The target is a sulfurtransferase from a Chloroflexota bacterium, possibly one domain of a longer protein. Enzymes of this family move sulfur atoms from one molecule to another.

Target sequence: MKLTTLGESKTISRIELRQKLDRGDEFKLVLVLDEDAFRLKRIPGSIHIPIPFDPWTDLNELEIDDDIVVYCSGGSCFASKWADMALRASGYKNVRRYAGGIVDWEDAGYSLEREVELQTASAG

The binder is a minibinder of 81 residues.

Starting design: SRRVRITEAFKEAAEEFLKELDEILEEIDKAEEDDDEDDERRREIKREAEKEKKIVEPILERYKREQAAARAAKARKKKNQ

Here is the predicted structure of the unmutated complex.
């Protein structure tokens, strides 16, 4: 099923995204979900932009010329598509969407940061 | 002006996004009548699309009001020349 007929939005593959992370590229990796979902699991190095976001106040961590990758849960999630369109409309020039999202990343066996991993067992 | 153009582009993006969600919802409604095997997945997609519509529609209405105010201010300036 085709989830979008959006025109020339640009996507980034799982492989290219992993290569950017492995190389230590400077870019903004943006999870576009609510705060609880961000804490639960995210691709390493992610920053959070809330849903809904206000392009006048919620984009302070982004600069117009940043290399930006947006993502969300994947297949059934539309938040990254909205974020991609809204950022482009706000003048951000280098935005790509990782459409596969968390589901695709996890299915490939790649690591995720999780709340359990962030809570140290040493307290117990 | 620059401010008006940025607001217009954002409004147009919101309108286009909502249109695409409506098309997806229409396709899902047709598929539910024809195919039972993927019903749970289609229901999940429908829920997510409707949820995102409820997020974006108020944003669009805010920008529509801002755009209308800007056009009224411009028209008033033009009349006072």
């Amino acid at each position: 099923m085709k989830l979008t007929t959006l025109g020339e939005s640009k996507t980034i593959s799982r492989i290219e995204l992993r290569q950017k992370l492995d190389r230590g590229d400077e870019f903004k990796l943006v999870l576009v979900l609510d705060e609880d979902a961000f804490r639960l699991k995210r691709i390493p190095g992610s920053i959070h932009i809330p849903i809904p976001f206000d392009p006048w106040t919620d984009l302070n961590e982004l600069e117009i010329d940043d290399d930006i990758v947006v993502y969300c849960s994947g297949g059934s999630c539309f938040a990254s598509k909205w974020a991609d369109m809204a950022l482009r409309a706000s003048g951000y020039k280098n935005v790509r969407r990782y459409a596969g999202g968390i589901v695709d990343w996890e299915d490939a066996g790649y690591s995720l940061e999780r709340e359990v991993e962030l809570q140290t067992a040493s307290a117990g | 002006s620059r401010r008006v153009r940025i607001t217009e582009a954002f409004k147009e993006a919101a309108e286009e996004f909502l249109k695409e969600l409506d098309e997806i919802l229409e396709e899902i409604d047709k598929a539910e009548e024809d195919d039972d095997e993927d019903d749970e997945r289609r229901r999940e997609i429908k829920r997510e699309a409707e949820k995102e519509k409820k997020i974006v529609e108020p944003i669009l209405e805010r920008y529509k009001r801002e755009q209308a105010a800007a056009r009224a201010a411009k028209a008033r300036k033009k009349k006072n020349q």

We begin with how this design sits. Two binder helices lie against a mostly greasy surface of the target, formed by a helical stretch running from Phe78 to Ser90 and by nearby loops that carry Pro52, Pro55, Trp56 and Ser76. Helix 1 of the binder supplies Ile6, Ala9, Phe10, Ala13, Ala14, Phe17, Leu21 and Ile24, with Glu20 in a salt bridge to the target's Lys81. Helix 2 supplies Glu44, Ile45, Glu48, Ala49, Glu52, Ile55, Val56, Ile59 and Tyr63.

Nothing here is measured at the bench: the structures are computed, and each effect is called from how a structure prediction model scores the interface. Every variant is built on the best design so far and compared with it. At each heading, pause and guess before reading on.

### Arg62→Ser

In the Arg62→Ser variant, the predicted interaction with the target is preserved, and the starting design stays the best so far. Arg62 lies near the end of the contacting part of helix 2, where it only grazes the target's Asp54. Ser62 is shorter and uncharged, and makes no steady contact. Opposite charges could in principle attract here, but the arginine seems too loosely placed for its loss to matter.

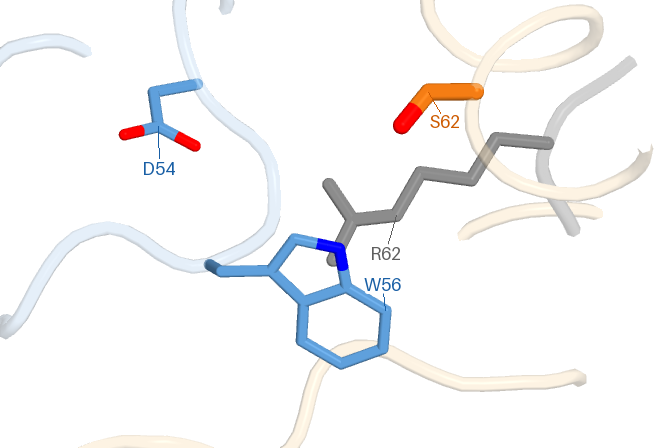
Arg62→Ser on the binder, with the old side chain in gray, the new one in orange and the target's Asp54 and Trp56 in blue. Only one of the repeated predictions is pictured each time, with dashes for its possible hydrogen bonds; the text counts only contacts that most of the models share.

### Ala13→Arg, Ala14→Gly and Ile45→Thr

If this binder is edited by these three replacements together, it is expected to bind the target about as strongly, so the best design so far is unchanged. Arg13 still reaches the target's Met85 and adds Ala89, but its positive charge comes close to the target's Arg88. Gly14 has no side chain and all but loses the contact Ala14 made with Trp82. Thr45 keeps Phe78 and gains a hydrogen bond to Ser76. The whole pose also shifts: the binder's Arg2 finds Glu63 and Asn60, while Glu16 and Phe17 lose contacts. Gains and losses may simply cancel, and the separate effects cannot be told apart.

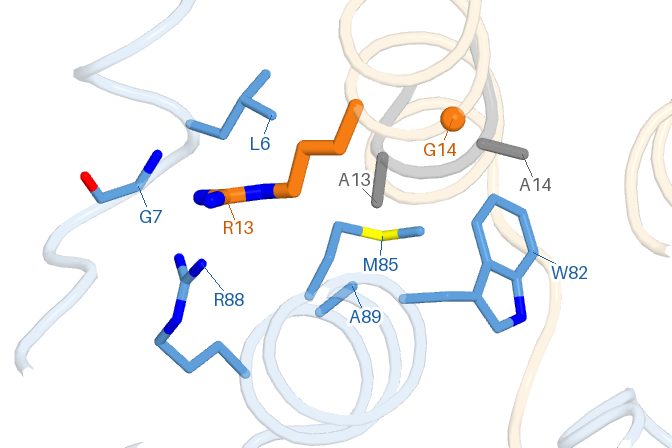
Ala13→Arg and Ala14→Gly on the binder, with the target's Leu6, Gly7, Trp82, Met85, Arg88 and Ala89.

### Ala9→Leu, Glu20→Ala and Glu44→Ser

Together, Ala9→Leu, Glu20→Ala and Glu44→Ser appear to impair predicted binding to the target severely, and none is carried forward. In the best design so far, Ala9 rests on the target's Ala89, Glu20 pairs with Lys81, and Glu44 lies against Ser76. The model settles on no reliable pose for the variant, so there are no new contacts to read. Alanine cannot form the salt bridge that Glu20 makes, which may contribute, but the three changes come as a set and the blame cannot be divided.

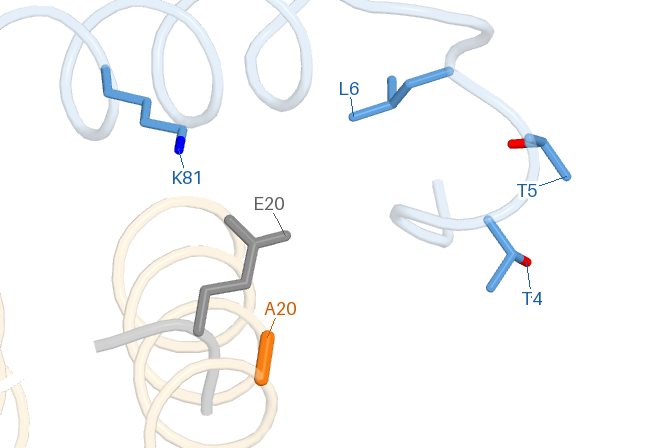
Glu20→Ala on the binder, with the target's Thr4, Thr5, Leu6 and Lys81.

### Ala13→Leu, Phe17→Leu and Glu20→Phe

Taken together, Ala13→Leu, Phe17→Leu and Glu20→Phe appear to disfavor binding strongly, by prediction, and the starting design remains the best so far. All three sit on the face of helix 1 that meets the target's helical stretch. Ala13 touches Met85, Phe17 reaches Phe78, Lys81, Trp82 and Met85, and Glu20 pairs with Lys81. Again no trustworthy pose emerges. The set removes an aromatic ring and a negative charge while adding bulk at position 13, and any of these could be the cause. The next variant takes one of the three alone.

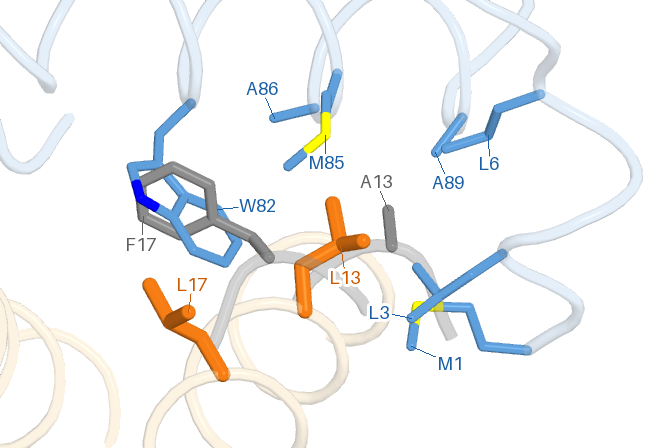
Ala13→Leu and Phe17→Leu on the binder, with the target's Met1, Leu3, Leu6, Trp82, Met85, Ala86 and Ala89.

### Phe17→Leu

In the Phe17→Leu variant, the predicted interaction with the target is greatly weakened, and phenylalanine stays. Phe17 is in the middle of helix 1 and touches four target residues: Phe78, Lys81, Trp82 and Met85. Leu17 keeps only Trp82 from that set and adds Leu6. Leucine is greasy too, but it is smaller and has no aromatic ring, so it probably fills this site less well. This replacement alone is enough to do serious predicted damage, so it may account for much of the previous result.

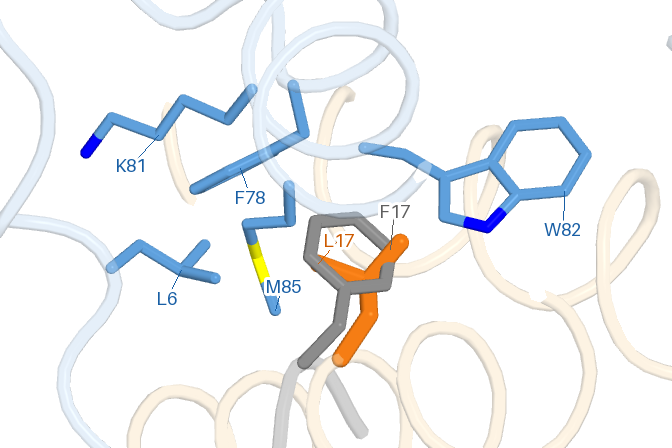
Phe17→Leu on the binder, with the target's Leu6, Phe78, Lys81, Trp82 and Met85.

### Ile24→Leu

If this binder is edited by Ile24→Leu, it is predicted to bind the target about as strongly, and the best design so far is kept as it is. Ile24 lies further along helix 1 and rests on the target's Phe78. Leu24 does the same. The two side chains have the same atoms in a different branching pattern, so one greasy group of equal size probably stands in for the other.

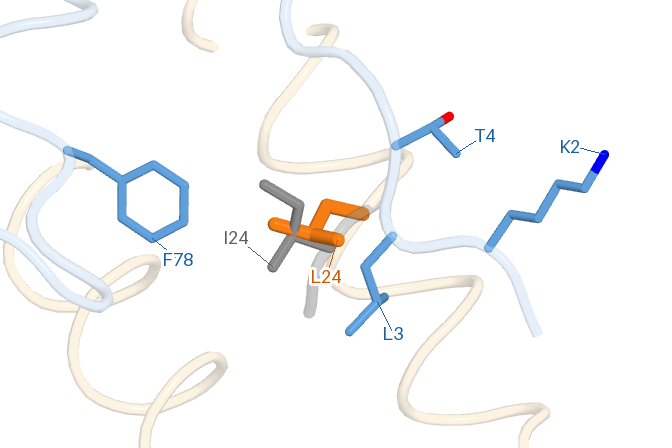
Ile24→Leu on the binder, with the target's Lys2, Leu3, Thr4 and Phe78.

### Phe17→Pro

Phe17→Pro appears to impair predicted binding to the target severely, and it is dropped. We are back at the position that touches Phe78, Lys81, Trp82 and Met85. With proline there, no dependable pose is found. Two problems likely combine: proline lacks the aromatic ring, and it tends to disrupt a helix when placed in its middle.

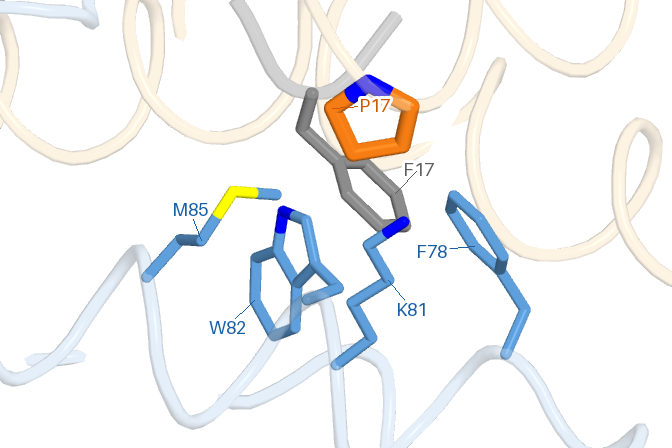
Phe17→Pro on the binder, with the target's Phe78, Lys81, Trp82 and Met85.

### Ala49→Met

Taken on its own, Ala49→Met appears to disfavor binding strongly, by prediction, and alanine stays. Ala49 is on helix 2, where its small side chain lies against the ring of the target's Phe78. Methionine is also nonpolar but much longer, and with it the model no longer places the binder reliably. The likeliest reading is that there is little spare room here.

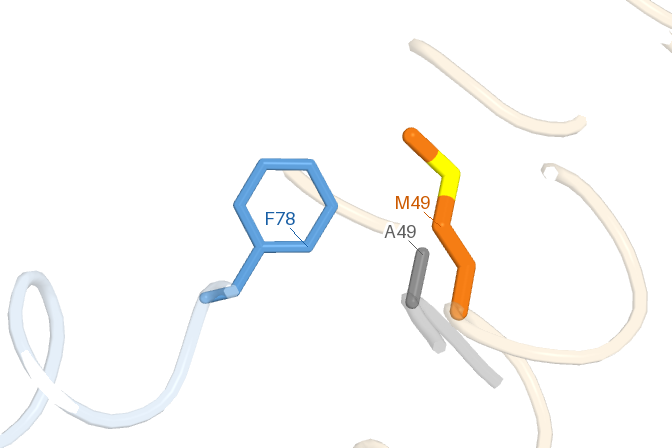
Ala49→Met on the binder, with the target's Phe78.

### Ala9→Arg

In the Ala9→Arg variant, the predicted interaction with the target is strengthened, and this becomes the best design so far. Position 9 is in the first half of helix 1, and both the old alanine and the new arginine lie against the target's Ala89. Elsewhere, the binder's Arg2 now forms a salt bridge with Glu63, and Arg62 lies against Trp56. Arginine's longer chain can probably cover more of the surface around Ala89 while its charged end stays near water.

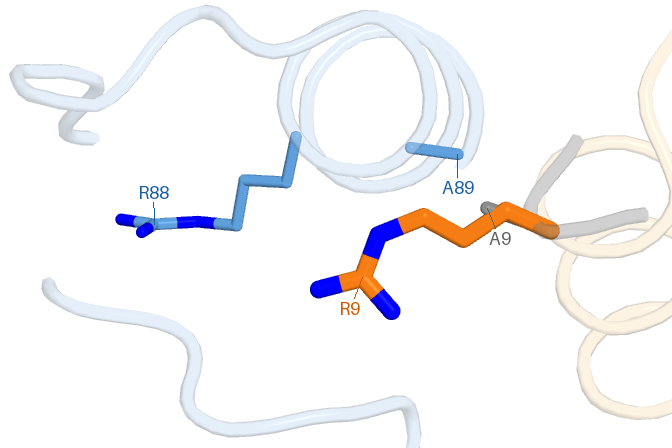
Ala9→Arg on the binder, with the target's Arg88 and Ala89.

### Phe17→Tyr

If this binder, now carrying Arg9, is edited by Phe17→Tyr, it is expected to bind the target far less strongly, so Phe17 is retained. Tyrosine keeps the aromatic ring and adds one hydroxyl group. Tyr17 still touches Lys81, Trp82 and Met85, and its side chain gains a hydrogen bond to the backbone of Phe78, but contact with Leu6 is lost. The new bond does not rescue the variant, perhaps because a polar group is costly to bury at such a greasy site.

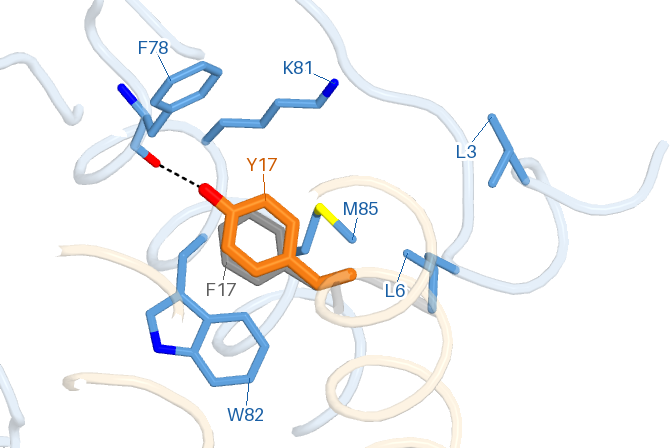
Phe17→Tyr on the binder, with the target's Leu3, Leu6, Phe78, Lys81, Trp82 and Met85.

### Ile45→Thr

Ile45→Thr appears to have almost no effect on predicted binding to the target, and the design with Arg9 stays the best so far. Position 45 is near the start of the contacting part of helix 2. Ile45 lies against the target's Phe78; Thr45 keeps that contact and adds a hydrogen bond to Ser76. Threonine has both a methyl and a hydroxyl group, so it may make up in polar contact what it gives away in greasy surface.

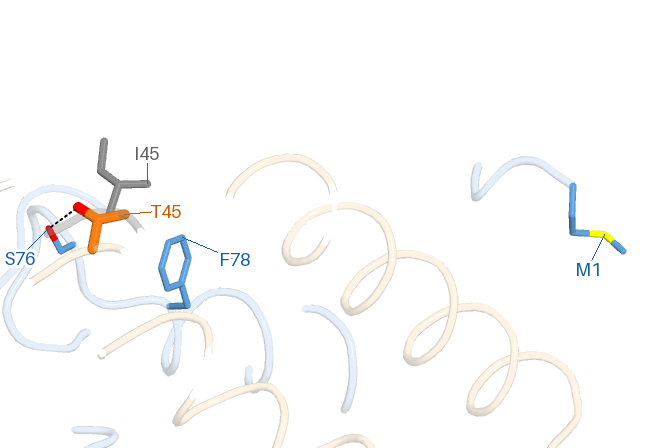
Ile45→Thr on the binder, with the target's Met1, Ser76 and Phe78.

### Ile45→Ser

Taken on its own, Ile45→Ser appears to disfavor binding, by prediction, and it is not carried forward. Compare it with the threonine just tried. Ser45 also forms a hydrogen bond to the target's Ser76, yet it no longer touches Phe78. Serine lacks threonine's methyl group, which suggests that the hydrogen bond alone does not pay for the lost greasy contact.

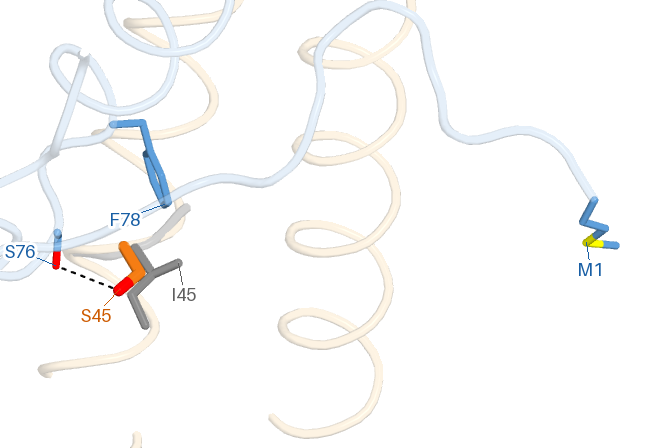
Ile45→Ser on the binder, with the target's Met1, Ser76 and Phe78.

### Ala49→Ser

In the Ala49→Ser variant, the predicted interaction with the target is greatly weakened, and Ala49 remains. Serine is only slightly larger than alanine, so size is an unlikely culprit. Ser49 has little more than a glancing contact with the target's Phe78, and the binder's Arg2 and Arg62 lose their partners, Glu63 and Trp56. Glu52 does gain a side-chain hydrogen bond to the backbone of Ala79, without rescuing the variant. A polar hydroxyl probably suits the face of an aromatic ring poorly.

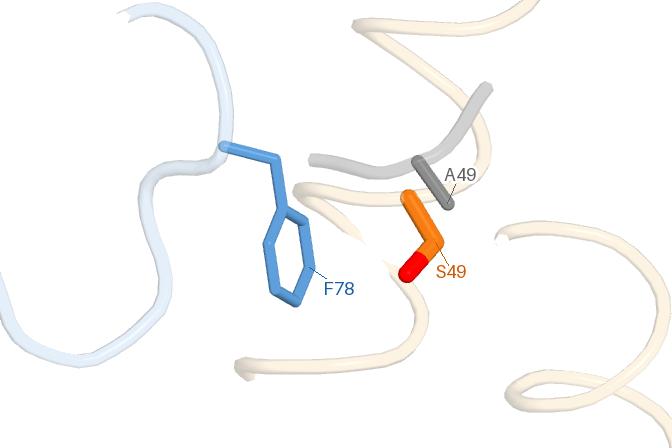
Ala49→Ser on the binder, with the target's Phe78.

### Ala49→Trp

If this binder is edited by Ala49→Trp, it is predicted to bind the target far less strongly, and the best design so far is unchanged. Tryptophan is the largest side chain, set where alanine lies against the target's Phe78. One might hope for two aromatic rings stacking, but no convincing pose appears. As with methionine, the side chain is probably too big for the space.

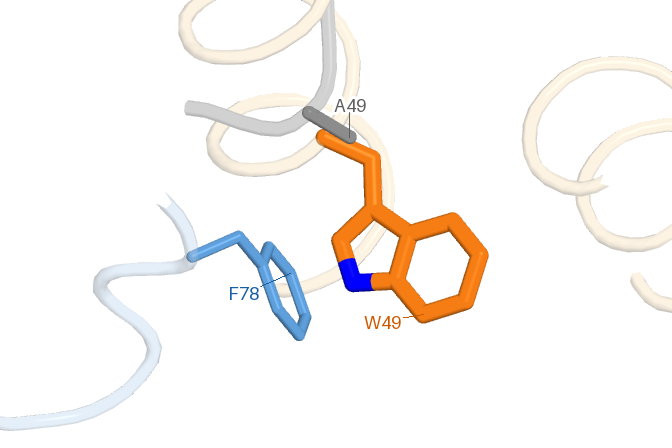
Ala49→Trp on the binder, with the target's Phe78.

### Phe10→Leu

Phe10→Leu appears to improve predicted binding to the target, and the best design so far now carries Arg9 and Leu10. Phe10, on helix 1, touches the target's Asp54, Pro55, Trp82 and Ala86. Leu10 keeps Pro55 and Ala86, gives up Asp54 and Trp82, and gains Ala89. Next to it, the side chain of Arg9 now makes a hydrogen bond to the backbone of Ala89. Other contacts disappear, including the salt bridge from Arg2 to Glu63 and the contact of Arg62 with Trp56. A smaller greasy side chain may fit better beside the alanines, though the contacts do not fully explain the gain.

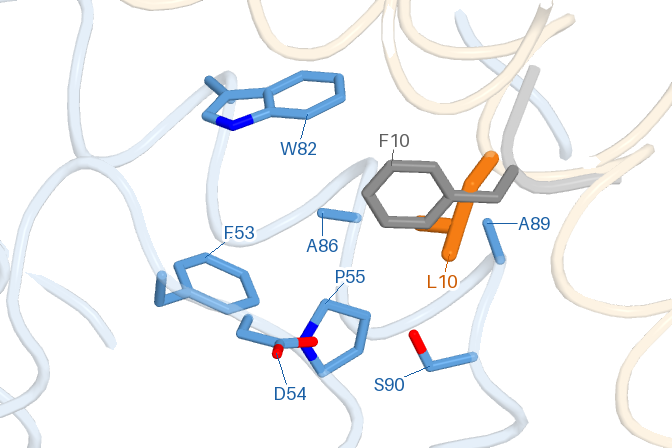
Phe10→Leu on the binder, with the target's Phe53, Asp54, Pro55, Trp82, Ala86, Ala89 and Ser90.

### Phe17→Tyr, Leu60→Ile and Ala73→Glu

Taken together, Phe17→Tyr, Leu60→Ile and Ala73→Glu appear to disfavor binding, by prediction, and all three are set aside. Positions 60 and 73, both on helix 2, have no steady contact with the target before or after. Tyr17 touches Leu6, Lys81, Trp82 and Met85 and again bonds to the backbone of Phe78. The same tyrosine alone did harm on an earlier background, so its buried hydroxyl is the likely problem here too, though this set does not prove it.

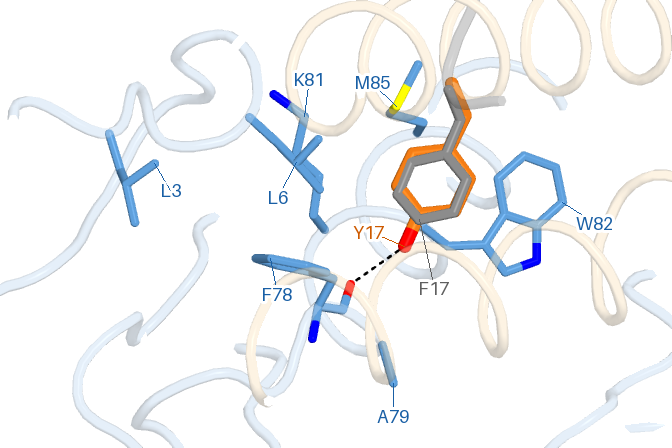
Phe17→Tyr on the binder, with the target's Leu3, Leu6, Phe78, Ala79, Lys81, Trp82 and Met85.

### Glu52→Pro

In the Glu52→Pro variant, the predicted interaction with the target is weakened, and glutamate stays. Glu52 sits one turn after Ala49 on helix 2 and touches the target's Phe78 and Ala79. Pro52 keeps Phe78 but loses Ala79, and Glu44, two turns earlier, loses Ser76. Proline fits badly inside a helix, so the harm may come from a disturbed helix as much as from the lost side chain.

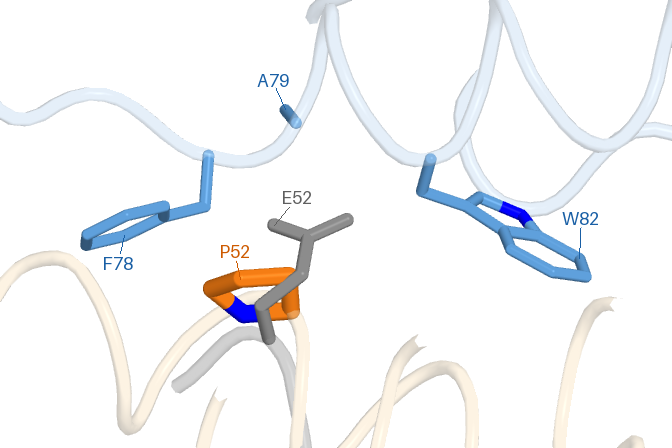
Glu52→Pro on the binder, with the target's Phe78, Ala79 and Trp82.

### Ile45→Thr, Ile59→Leu and Glu66→Tyr

If this binder is edited by Ile45→Thr, Ile59→Leu and Glu66→Tyr together, it is expected to bind the target more strongly, and all three join Arg9 and Leu10 in the best design so far. Thr45 again keeps Phe78 and bonds to Ser76. Leu59 keeps the target's Pro52 and adds Trp82, which Ala13 now touches as well. Position 66 has no steady contact with either side chain. The extra greasy contact with Trp82 may help, but no variant isolates Leu59 or Tyr66, and Thr45 alone made little difference on an earlier background. The credit stays shared.

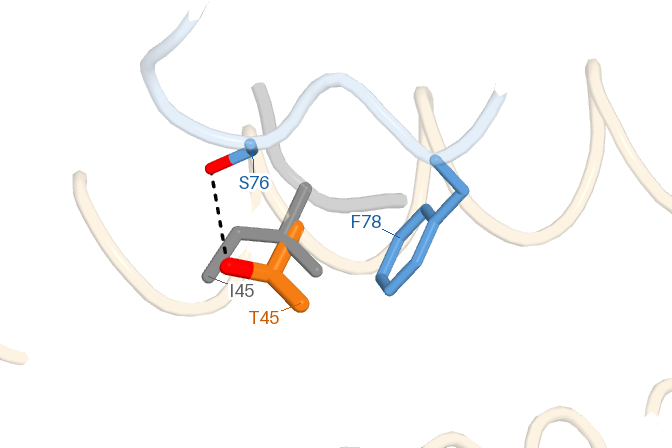
Ile45→Thr on the binder, with the target's Ser76 and Phe78.

### Glu61→Arg

Glu61→Arg appears to have almost no effect on predicted binding to the target, so Glu61 is kept. This residue of helix 2 has no steady contact with the target, and neither does its replacement, although Ala13 picks up Met85 elsewhere. Reversing a charge is a drastic change in chemistry, but it probably matters little where the side chain does not meet the target.

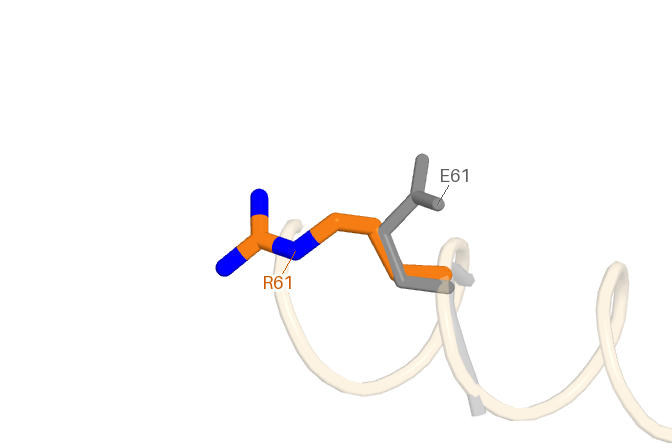
Glu61→Arg on the binder, where no target residue is close enough to be drawn.

### The final design

The best design overall carries Ala9→Arg, Phe10→Leu, Ile45→Thr, Ile59→Leu and Glu66→Tyr. It is predicted to bind far better than the starting design, with a confidently modelled interface. Whether it binds in reality is unknown.

Final design: SRRVRITERLKEAAEEFLKELDEILEEIDKAEEDDDEDDERRRETKREAEKEKKIVEPLLERYKRYQAAARAAKARKKKNQ

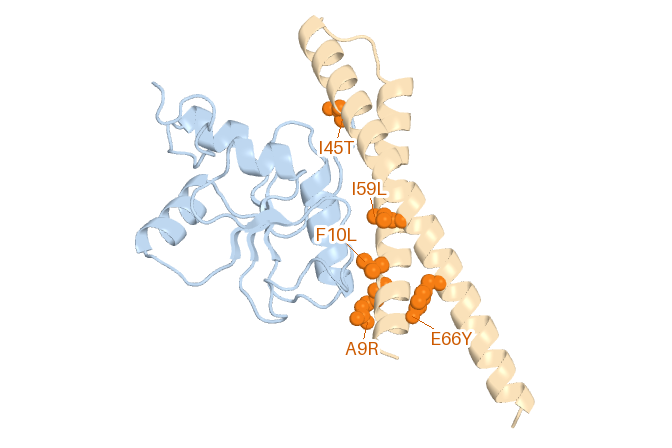
The whole final complex, with the target in pale blue, the binder in pale orange, and the side chains that differ from the start as orange spheres.

### What this target wants from a binder

The predictions favor two helices laid against the greasy surface around the target's Phe78, Trp82, Met85 and Ala89. Position 17 carries the most weight on helix 1. It wants phenylalanine: leucine, proline and tyrosine each do large predicted harm alone, so neither greasiness without a ring nor a ring with a hydroxyl is enough.

Position 49 is the matching point on helix 2. It wants alanine, small and nonpolar. Methionine and tryptophan are probably too large, and serine too polar.

Around these two, the demands are looser. Position 24 accepts isoleucine or leucine against Phe78. Position 45 should keep touching Phe78: threonine does so while bonding to Ser76, whereas serine bonds but loses Phe78 and fares worse. Position 9 favors arginine over alanine, and position 10 favors leucine over phenylalanine, next to Ala86 and Ala89. Leucine at 59 and tyrosine at 66 belong to a favorable set, but their own shares are unknown.

Avoid proline at positions 17 and 52, within the contacting helices. Treat Glu20 with care: it can pair with Lys81, and both sets that replace it fare far worse, yet it was never changed alone. Positions 61 and 62 tolerate change, and so offer little to gain from the single replacements tried.

The broader lesson is that a new hydrogen bond is no guarantee of a better design. At positions 17 and 45, the predictions reward it only when the greasy contact beneath it survives, and even then not always.